# Side-chain substitutions in an antibody Fv against UPF0102 protein BJ992_001820

A helix lying beside a strand poses two chemical problems: nonpolar side chains must be covered, while exposed backbone and charged groups need polar partners or water. The site on UPF0102 protein BJ992_001820, from the Terrabacteria group, posed both. The structures and binding effects described here may be plausible, but all were computed and none was measured.

Target sequence (possibly one domain of the protein): MAEIHELGKHGERLAVDFLTAAGLKILERNWRCDGGEIDILASEGSVLVVVEVKTRSGRSHGTAFESVTRAKFGRLRALAGKWLSTQSRWFSAIRIDVVAIERFAGEFVLRHERGVS

Starting Fv: VH: DVQLQESGPSLVKPSQTLSLTCSVTGDTKNSGFWSWIRKFPGNRLEYMGYVFLSGLTGYNPSLKSRISITRDTSKNQYYLDLNSVTTEDTATYYCANPQLDYWGQGTLVTVSA VL: DIVLTQSPATLSVTPGNSVSLSCRASQSIGTSLHWYQQKSHESPRLLIKFASESVSGIPSRFSGSGSGTDFTLSINSVETEDFGMYFCQQELILLYTFGGGTKLEIK

This is the structural model for those sequences.
Amino acid sequence: MAEIHELGKHGERLAVDFLTAAGLKILERNWRCDGGEIDILASEGSVLVVVEVKTRSGRSHGTAFESVTRAKFGRLRALAGKWLSTQSRWFSAIRIDVVAIERFAGEFVLRHERGVS
Amino acid sequence: DVQLQESGPSLVKPSQTLSLTCSVTGDTKNSGFWSWIRKFPGNRLEYMGYVFLSGLTGYNPSLKSRISITRDTSKNQYYLDLNSVTTEDTATYYCANPQLDYWGQGTLVTVSA
Amino acid sequence: DIVLTQSPATLSVTPGNSVSLSCRASQSIGTSLHWYQQKSHESPRLLIKFASESVSGIPSRFSGSGSGTDFTLSINSVETEDFGMYFCQQELILLYTFGGGTKLEIK
Repeated sequence: MAEIHELGKHGERLAVDFLTAAGLKILERNWRCDGGEIDILASEGSVLVVVEVKTRSGRSHGTAFESVTRAKFGRLRALAGKWLSTQSRWFSAIRIDVVAIERFAGEFVLRHERGVS
Repeated sequence: DVQLQESGPSLVKPSQTLSLTCSVTGDTKNSGFWSWIRKFPGNRLEYMGYVFLSGLTGYNPSLKSRISITRDTSKNQYYLDLNSVTTEDTATYYCANPQLDYWGQGTLVTVSA
Repeated sequence: DIVLTQSPATLSVTPGNSVSLSCRASQSIGTSLHWYQQKSHESPRLLIKFASESVSGIPSRFSGSGSGTDFTLSINSVETEDFGMYFCQQELILLYTFGGGTKLEIK
């Protein structure tokens, strides 16, 4: 119970640490608007990177992480557009990344899918 | 830029614990975790594991309960312990940054009776 | 885990000729693959990142291609300084894995 909650609290922090180490500059965390939320907004050079963070822990159910759906891509791009409308900075493109984090049987697995759309 | 340097014994007896230190200098601002890698005779590379600044670790299953990676962030030092070594653990040991584009010079550790 | 298979294990070439080195992944890794060179008594040196992206300070005769499961490192007009070991490495999943390496040697 406590260990499952700790992974959930740590998931975004681990994703931030990993993405920063990979050379991304973090712009926003948990950005919200009326239309939804983006887990992490970052930049890689002139590219705006929307990062969806997925976390799972324990054996309470299967370990399958579904790919970001076409509908989810549409929502994330729309949210990125809303964020961009508040910015004066120019970006050459929008890229969607997924960071999937699972702690299972004492092991920690981090997957970074760069440019899923 | 970041510089890494491995230090520790060059000779370890079978069944003992191999203990190495990675000392890091330079700009560590964007380094969220650090890695240990080894190269065997015959030029095979093996990623051994990592430690995040938070203390969270991940280890190669082939090393299972024999490996421990820890850190002292106040000293910018990262430690590798490999228990119960055999001659098959003879290798050059490296530490590296997350992107694996900055590596230490490597330290050869020989396991021999 | 993700297994990377490099071929050939050894590649003999006369300087001035071009070569291609292969890396095959056991599952799709998109473009999350990097190439390294390691000469005797040196640490590995990053040559190509993300399958095909250039790295500052690396000669332009080195190039990479591929995605998914099949990746290629190409060296145009091999020079004597290029002999040594070449490794691929996947970055899709932490813990990272390396290929078994290709030794490039003079013919």

Residues are numbered sequentially along each chain, rather than by an antibody convention. Binder residues are marked VH or VL.

In the starting model, VH mainly covered the target helix from Leu14 to Ala22. VL CDR3 formed backbone hydrogen bonds with Leu110 and His112 of the target strand, and VL CDR2 met target Arg114. Each round was built on, and compared with, the current lead, initially this design.

## Round 1: VH p.Pro98Leu

This CDR3 substitution was predicted to boost binding. Proline had contacted only target Ala21, whereas leucine also reached Phe18 and Ala22. VL Leu94 gained contact with target Leu110, although VH Phe33 lost Phe18 and VH Gln99 lost its hydrogen bond and packing with Ala21. Fuller coverage of the nonpolar helix face probably outweighed these losses. The variant became the current lead.

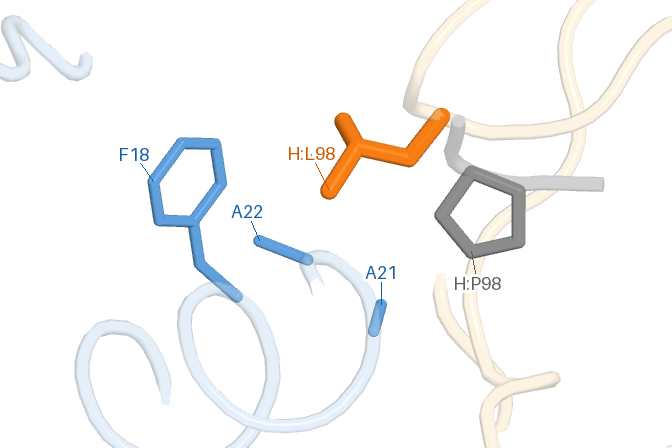
VH p.Pro98Leu with target Phe18, Ala21 and Ala22; in the close-ups, the old side chain is gray, the new one orange and target residues blue. Only one of the repeated predictions is pictured each time, with dashes for its possible hydrogen bonds; the text follows the consensus of the predictions, so the two can differ.

## Round 2: VH p.Gln99Asn

Predicted affinity increased when this CDR3 amide was shortened by a methylene group. Both residues lay against target Ala22 and hydrogen-bonded to its backbone, so the contacts did not explain the gain. Asparagine was carried forward.

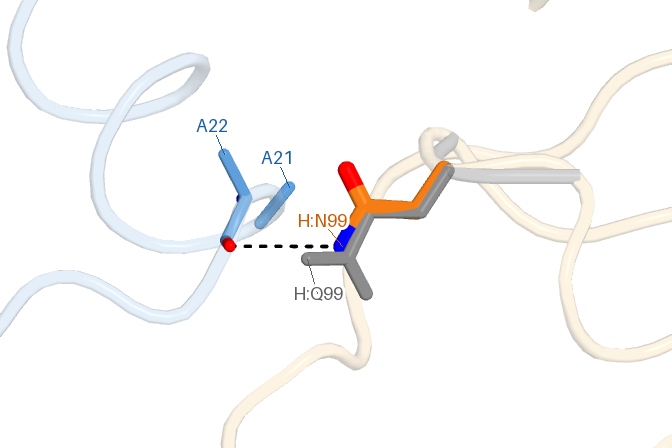
VH p.Gln99Asn beside target Ala21 and Ala22.

## Round 3: VL p.Glu91His

Histidine at this CDR3 position was predicted to be beneficial. Like glutamate, it only grazed target His112. Removing a charge from a partly enclosed position may have lowered the cost of shedding water, but no new contact accounted for the result. The substitution joined the current lead.

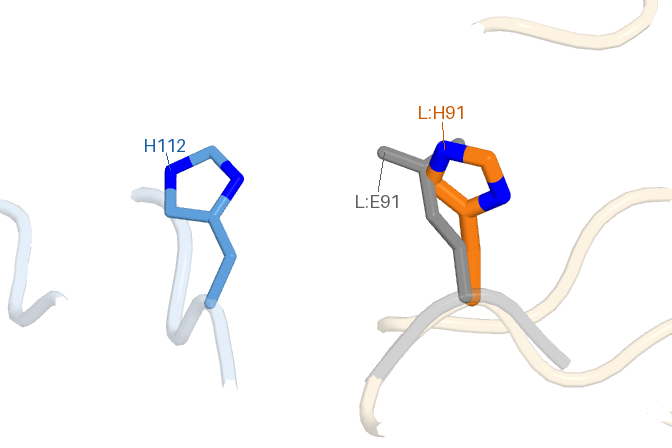
VL p.Glu91His near target His112.

## Round 4: VH p.Asn99Lys

Lysine was predicted to be neutral. It preserved the packing against target Ala22 but gave up the hydrogen bond to its backbone, suggesting that this bond was dispensable or its loss offset. Asparagine was retained.

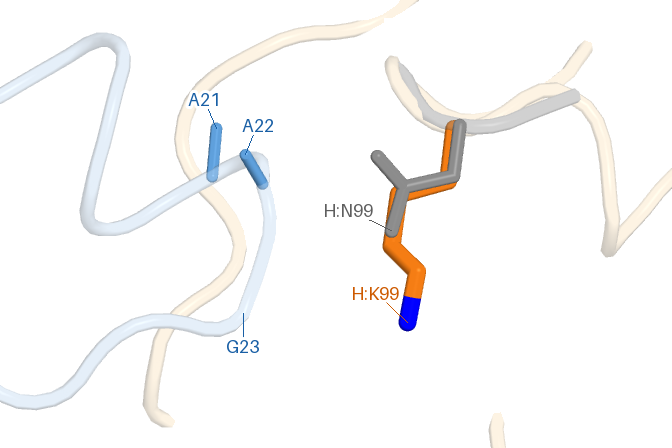
VH p.Asn99Lys with target Ala21, Ala22 and Gly23.

## Round 5: VL p.Phe50Trp

Predicted affinity was essentially unchanged by a larger ring in CDR2. Both residues rested against target Arg114. An aromatic face suits arginine's flat, cationic guanidinium group, and phenylalanine apparently supplied enough surface already. It remained in place.

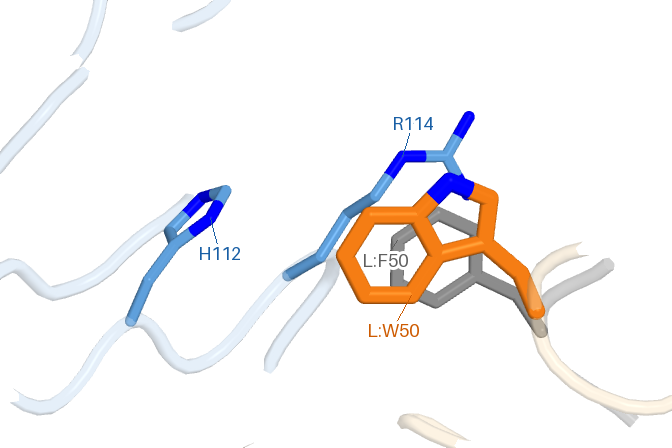
VL p.Phe50Trp with target His112 and Arg114.

## Round 6: VH p.Tyr50Arg

The predicted effect was strongly negative. This CDR2 tyrosine had hydrogen-bonded to the backbone of target Phe108 in the starting model, but in the current lead it only skimmed that residue, as did arginine. VL Ile93 lost contact with target Arg111, while VL Leu94 gained target Leu110 and VH Lys64 bonded to the backbone of target Ala105. These shifts suggested that a flexible cation in place of the ring disturbed the surrounding loops. Tyrosine was kept.

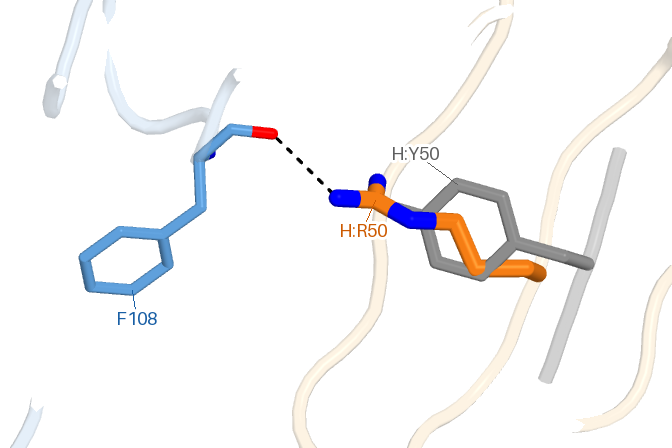
VH p.Tyr50Arg near target Phe108.

## Round 7: VL p.Glu53Tyr

This CDR2 exchange produced no appreciable predicted change. Glutamate's salt bridge with target Arg114 gave way to a glancing contact. Exposed ion pairs often contribute little because water competes for both charges, which may explain the tolerance. The current lead stood.

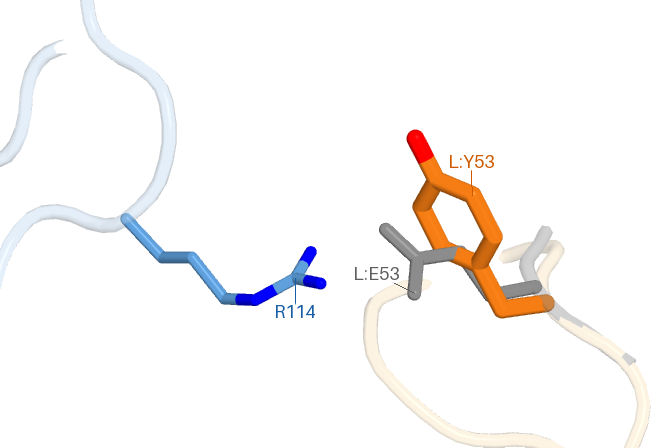
VL p.Glu53Tyr beside target Arg114.

## Round 8: VH p.Asn30Arg

Arginine in CDR1 was predicted to be neutral. Asparagine, which had initially contacted target Thr20, now only brushed Ala21 and Gly23. Arginine did the same, finding no acidic partner at this margin of the site, and was not adopted.

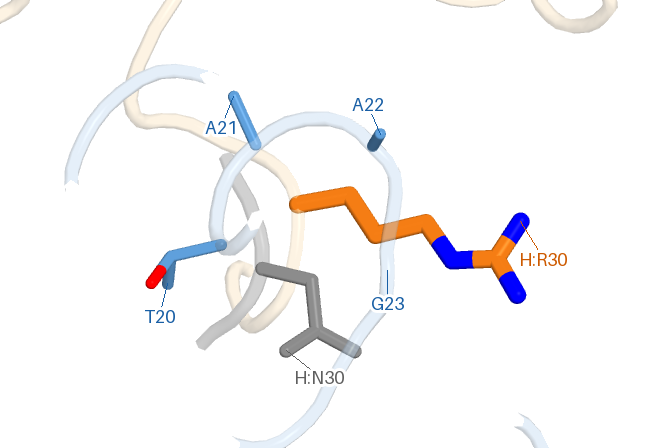
VH p.Asn30Arg with target Thr20, Ala21, Ala22 and Gly23.

## Round 9: VL p.Phe50Leu

Leucine was predicted to diminish binding. It still contacted target Arg114, but the neighboring salt bridge from VL Glu53 disappeared. Since tryptophan had been tolerated here, and the bridge had been expendable in round 7, the missing aromatic face was the likelier cause. Phenylalanine stayed.

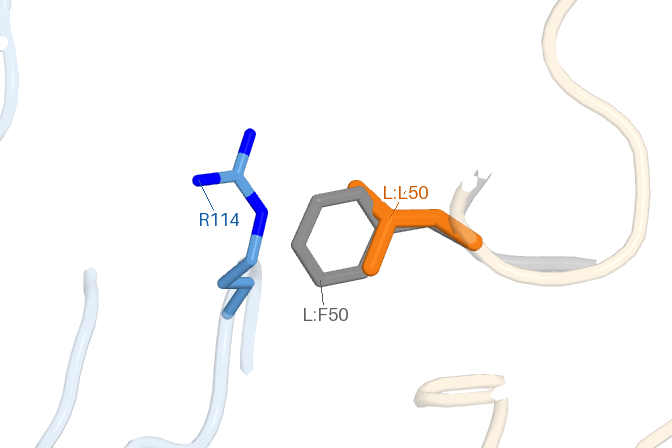
VL p.Phe50Leu against target Arg114.

## Round 10: VL p.Tyr96Met

Predicted affinity decreased with methionine at this CDR3 position. Tyrosine had lightly touched target Phe18, whereas methionine made no persistent target contact. VL Leu94 gained contacts with target Phe18 and Leu110 without making up the deficit. The rigid ring may have supported the loop, and it was retained.

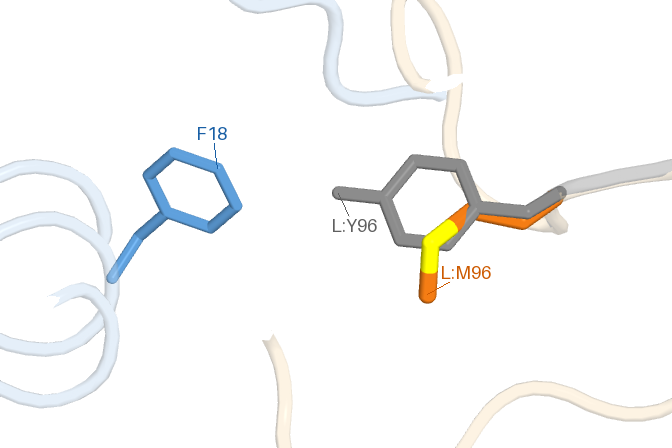
VL p.Tyr96Met near target Phe18.

## Round 11: VL p.Ser32Val

This CDR1 substitution brought a predicted loss. Serine had been in marginal contact with target His112, and valine grazed both His112 and Arg114. A branched, nonpolar group may have suited these polar neighbors less well than a small hydroxyl, though such faint contacts left the cause uncertain. Serine was kept.

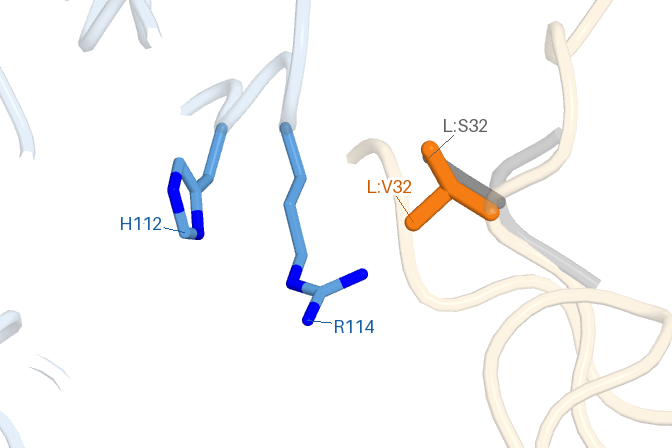
VL p.Ser32Val with target His112 and Arg114.

## Round 12: VL p.Leu92Met

The predicted effect of methionine in this CDR3 position was negligible. Contact with target Glu113 was lost, but packing against Arg111 and the main-chain hydrogen bond with His112 persisted. Backbone pairing can accommodate different side chains, which probably explained the tolerance. The current lead was unchanged.

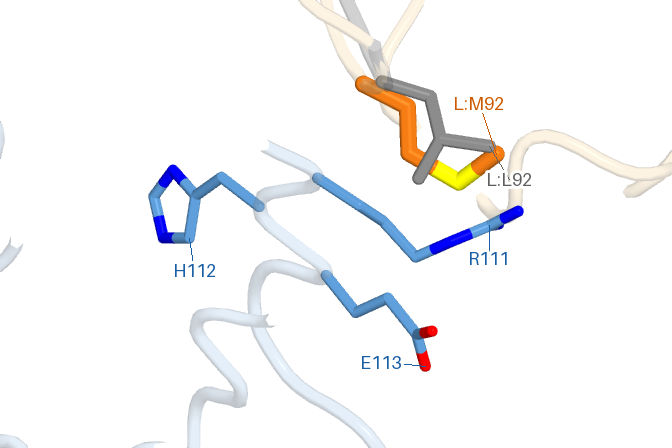
VL p.Leu92Met with target Arg111, His112 and Glu113.

## Round 13: VH p.Phe33Tyr

Adding a hydroxyl to this CDR1 ring was predicted to be highly deleterious. Phenylalanine had only just reached target Ala21; tyrosine held no stable target contact, and VH Leu98 lost target Ala22. The hydroxyl may have been poorly accommodated beside the nonpolar helix face, shifting the fit. The substitution was discarded.

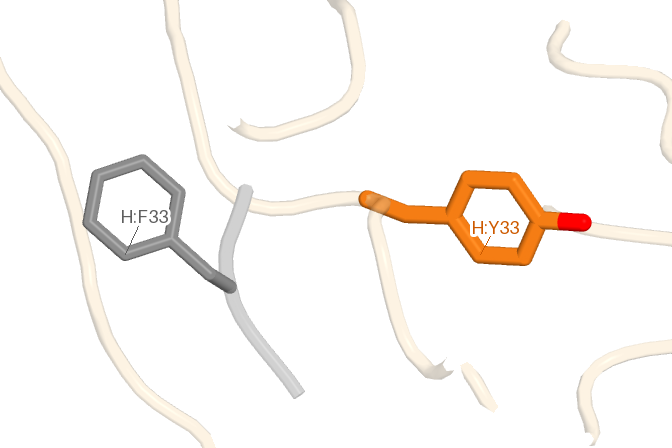
VH p.Phe33Tyr, with the old binder superimposed on the new pose and no target residue near enough to be drawn.

## Round 14: VL p.Leu94Tyr

A large predicted loss followed this CDR3 substitution. Tyrosine preserved the main-chain hydrogen bond with target Leu110 and added packing against Phe18 and Leu110, while VL Leu92 lost target Glu113. The ring was possibly too bulky for the junction of helix and strand, so that its added contacts came with strain. Leucine was retained.

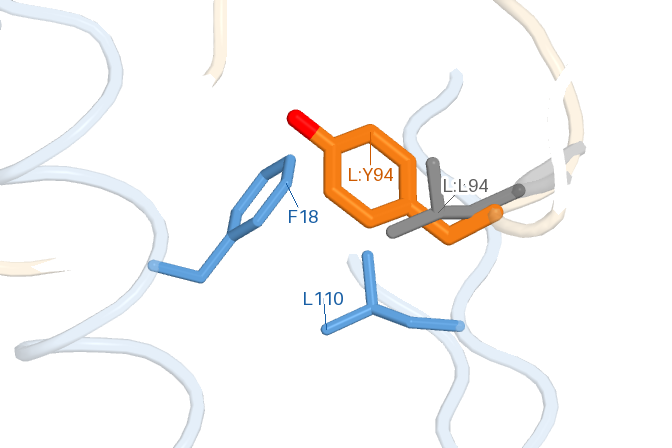
VL p.Leu94Tyr with target Phe18 and Leu110.

## Round 15: VH p.Leu98Pro

Restoring proline was predicted to diminish binding sharply. Contact at this position shrank from target Phe18, Ala21 and Ala22 to Ala21 alone. VH Phe33 regained target Phe18 and VH Asn30 regained target Thr20, but these did not compensate. The reversal supported the interpretation of round 1, and leucine remained.

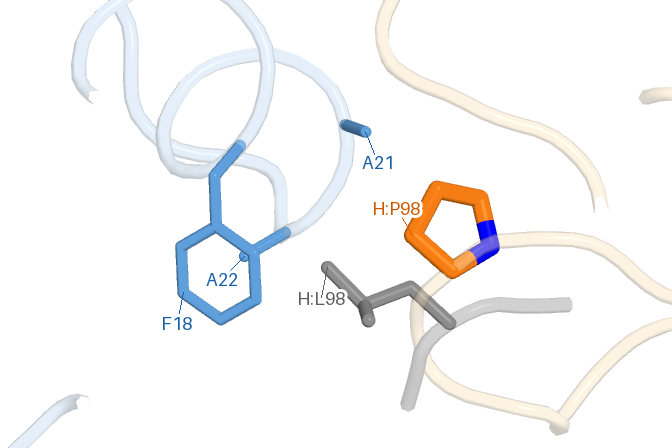
VH p.Leu98Pro with target Phe18, Ala21 and Ala22.

## The resulting design

The best design combined VH p.Pro98Leu/p.Gln99Asn with VL p.Glu91His. It showed a large predicted gain over the starting Fv, and its interface was modelled with confidence.

Final Fv: VH: DVQLQESGPSLVKPSQTLSLTCSVTGDTKNSGFWSWIRKFPGNRLEYMGYVFLSGLTGYNPSLKSRISITRDTSKNQYYLDLNSVTTEDTATYYCANLNLDYWGQGTLVTVSA VL: DIVLTQSPATLSVTPGNSVSLSCRASQSIGTSLHWYQQKSHESPRLLIKFASESVSGIPSRFSGSGSGTDFTLSINSVETEDFGMYFCQQHLILLYTFGGGTKLEIK

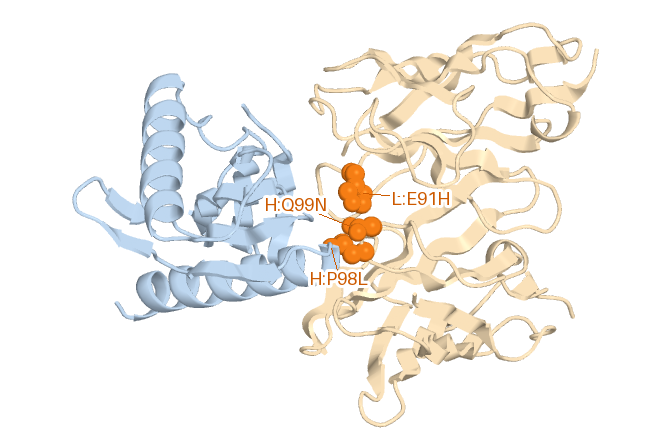
The final complex, with the target pale blue, the binder pale orange and side chains that differ from the start shown as orange spheres.

## What the predictions favored

On the helix, the predictions favored nonpolar coverage, most clearly by VH Leu98 across target Phe18, Ala21 and Ala22. Asparagine or lysine was preferred to glutamine at VH 99. VH Phe52 covered target Leu14, Asp17 and Phe18, VH Leu56 bridged target Leu14 and Phe108, and framework VH Lys64 paired with target Glu107, although none of these three was varied.

Along the strand, the interface rested on backbone pairing of VL 92 and 94 with target His112 and Leu110, with VL Ile93 against target Arg111. Leucine or methionine suited VL 92, and leucine suited VL 94. Target Arg114 favored an aromatic ring at VL 50, whereas its salt bridge with VL Glu53 appeared optional. Histidine was preferred to glutamate at VL 91.

The predictions argued most strongly against proline at VH 98, arginine at VH 50 and tyrosine at VH 33 or VL 94, and also against leucine at VL 50, valine at VL 32 and methionine at VL 96. Even residues with little direct target contact could be costly to replace, and additional contacts did not ensure a predicted gain.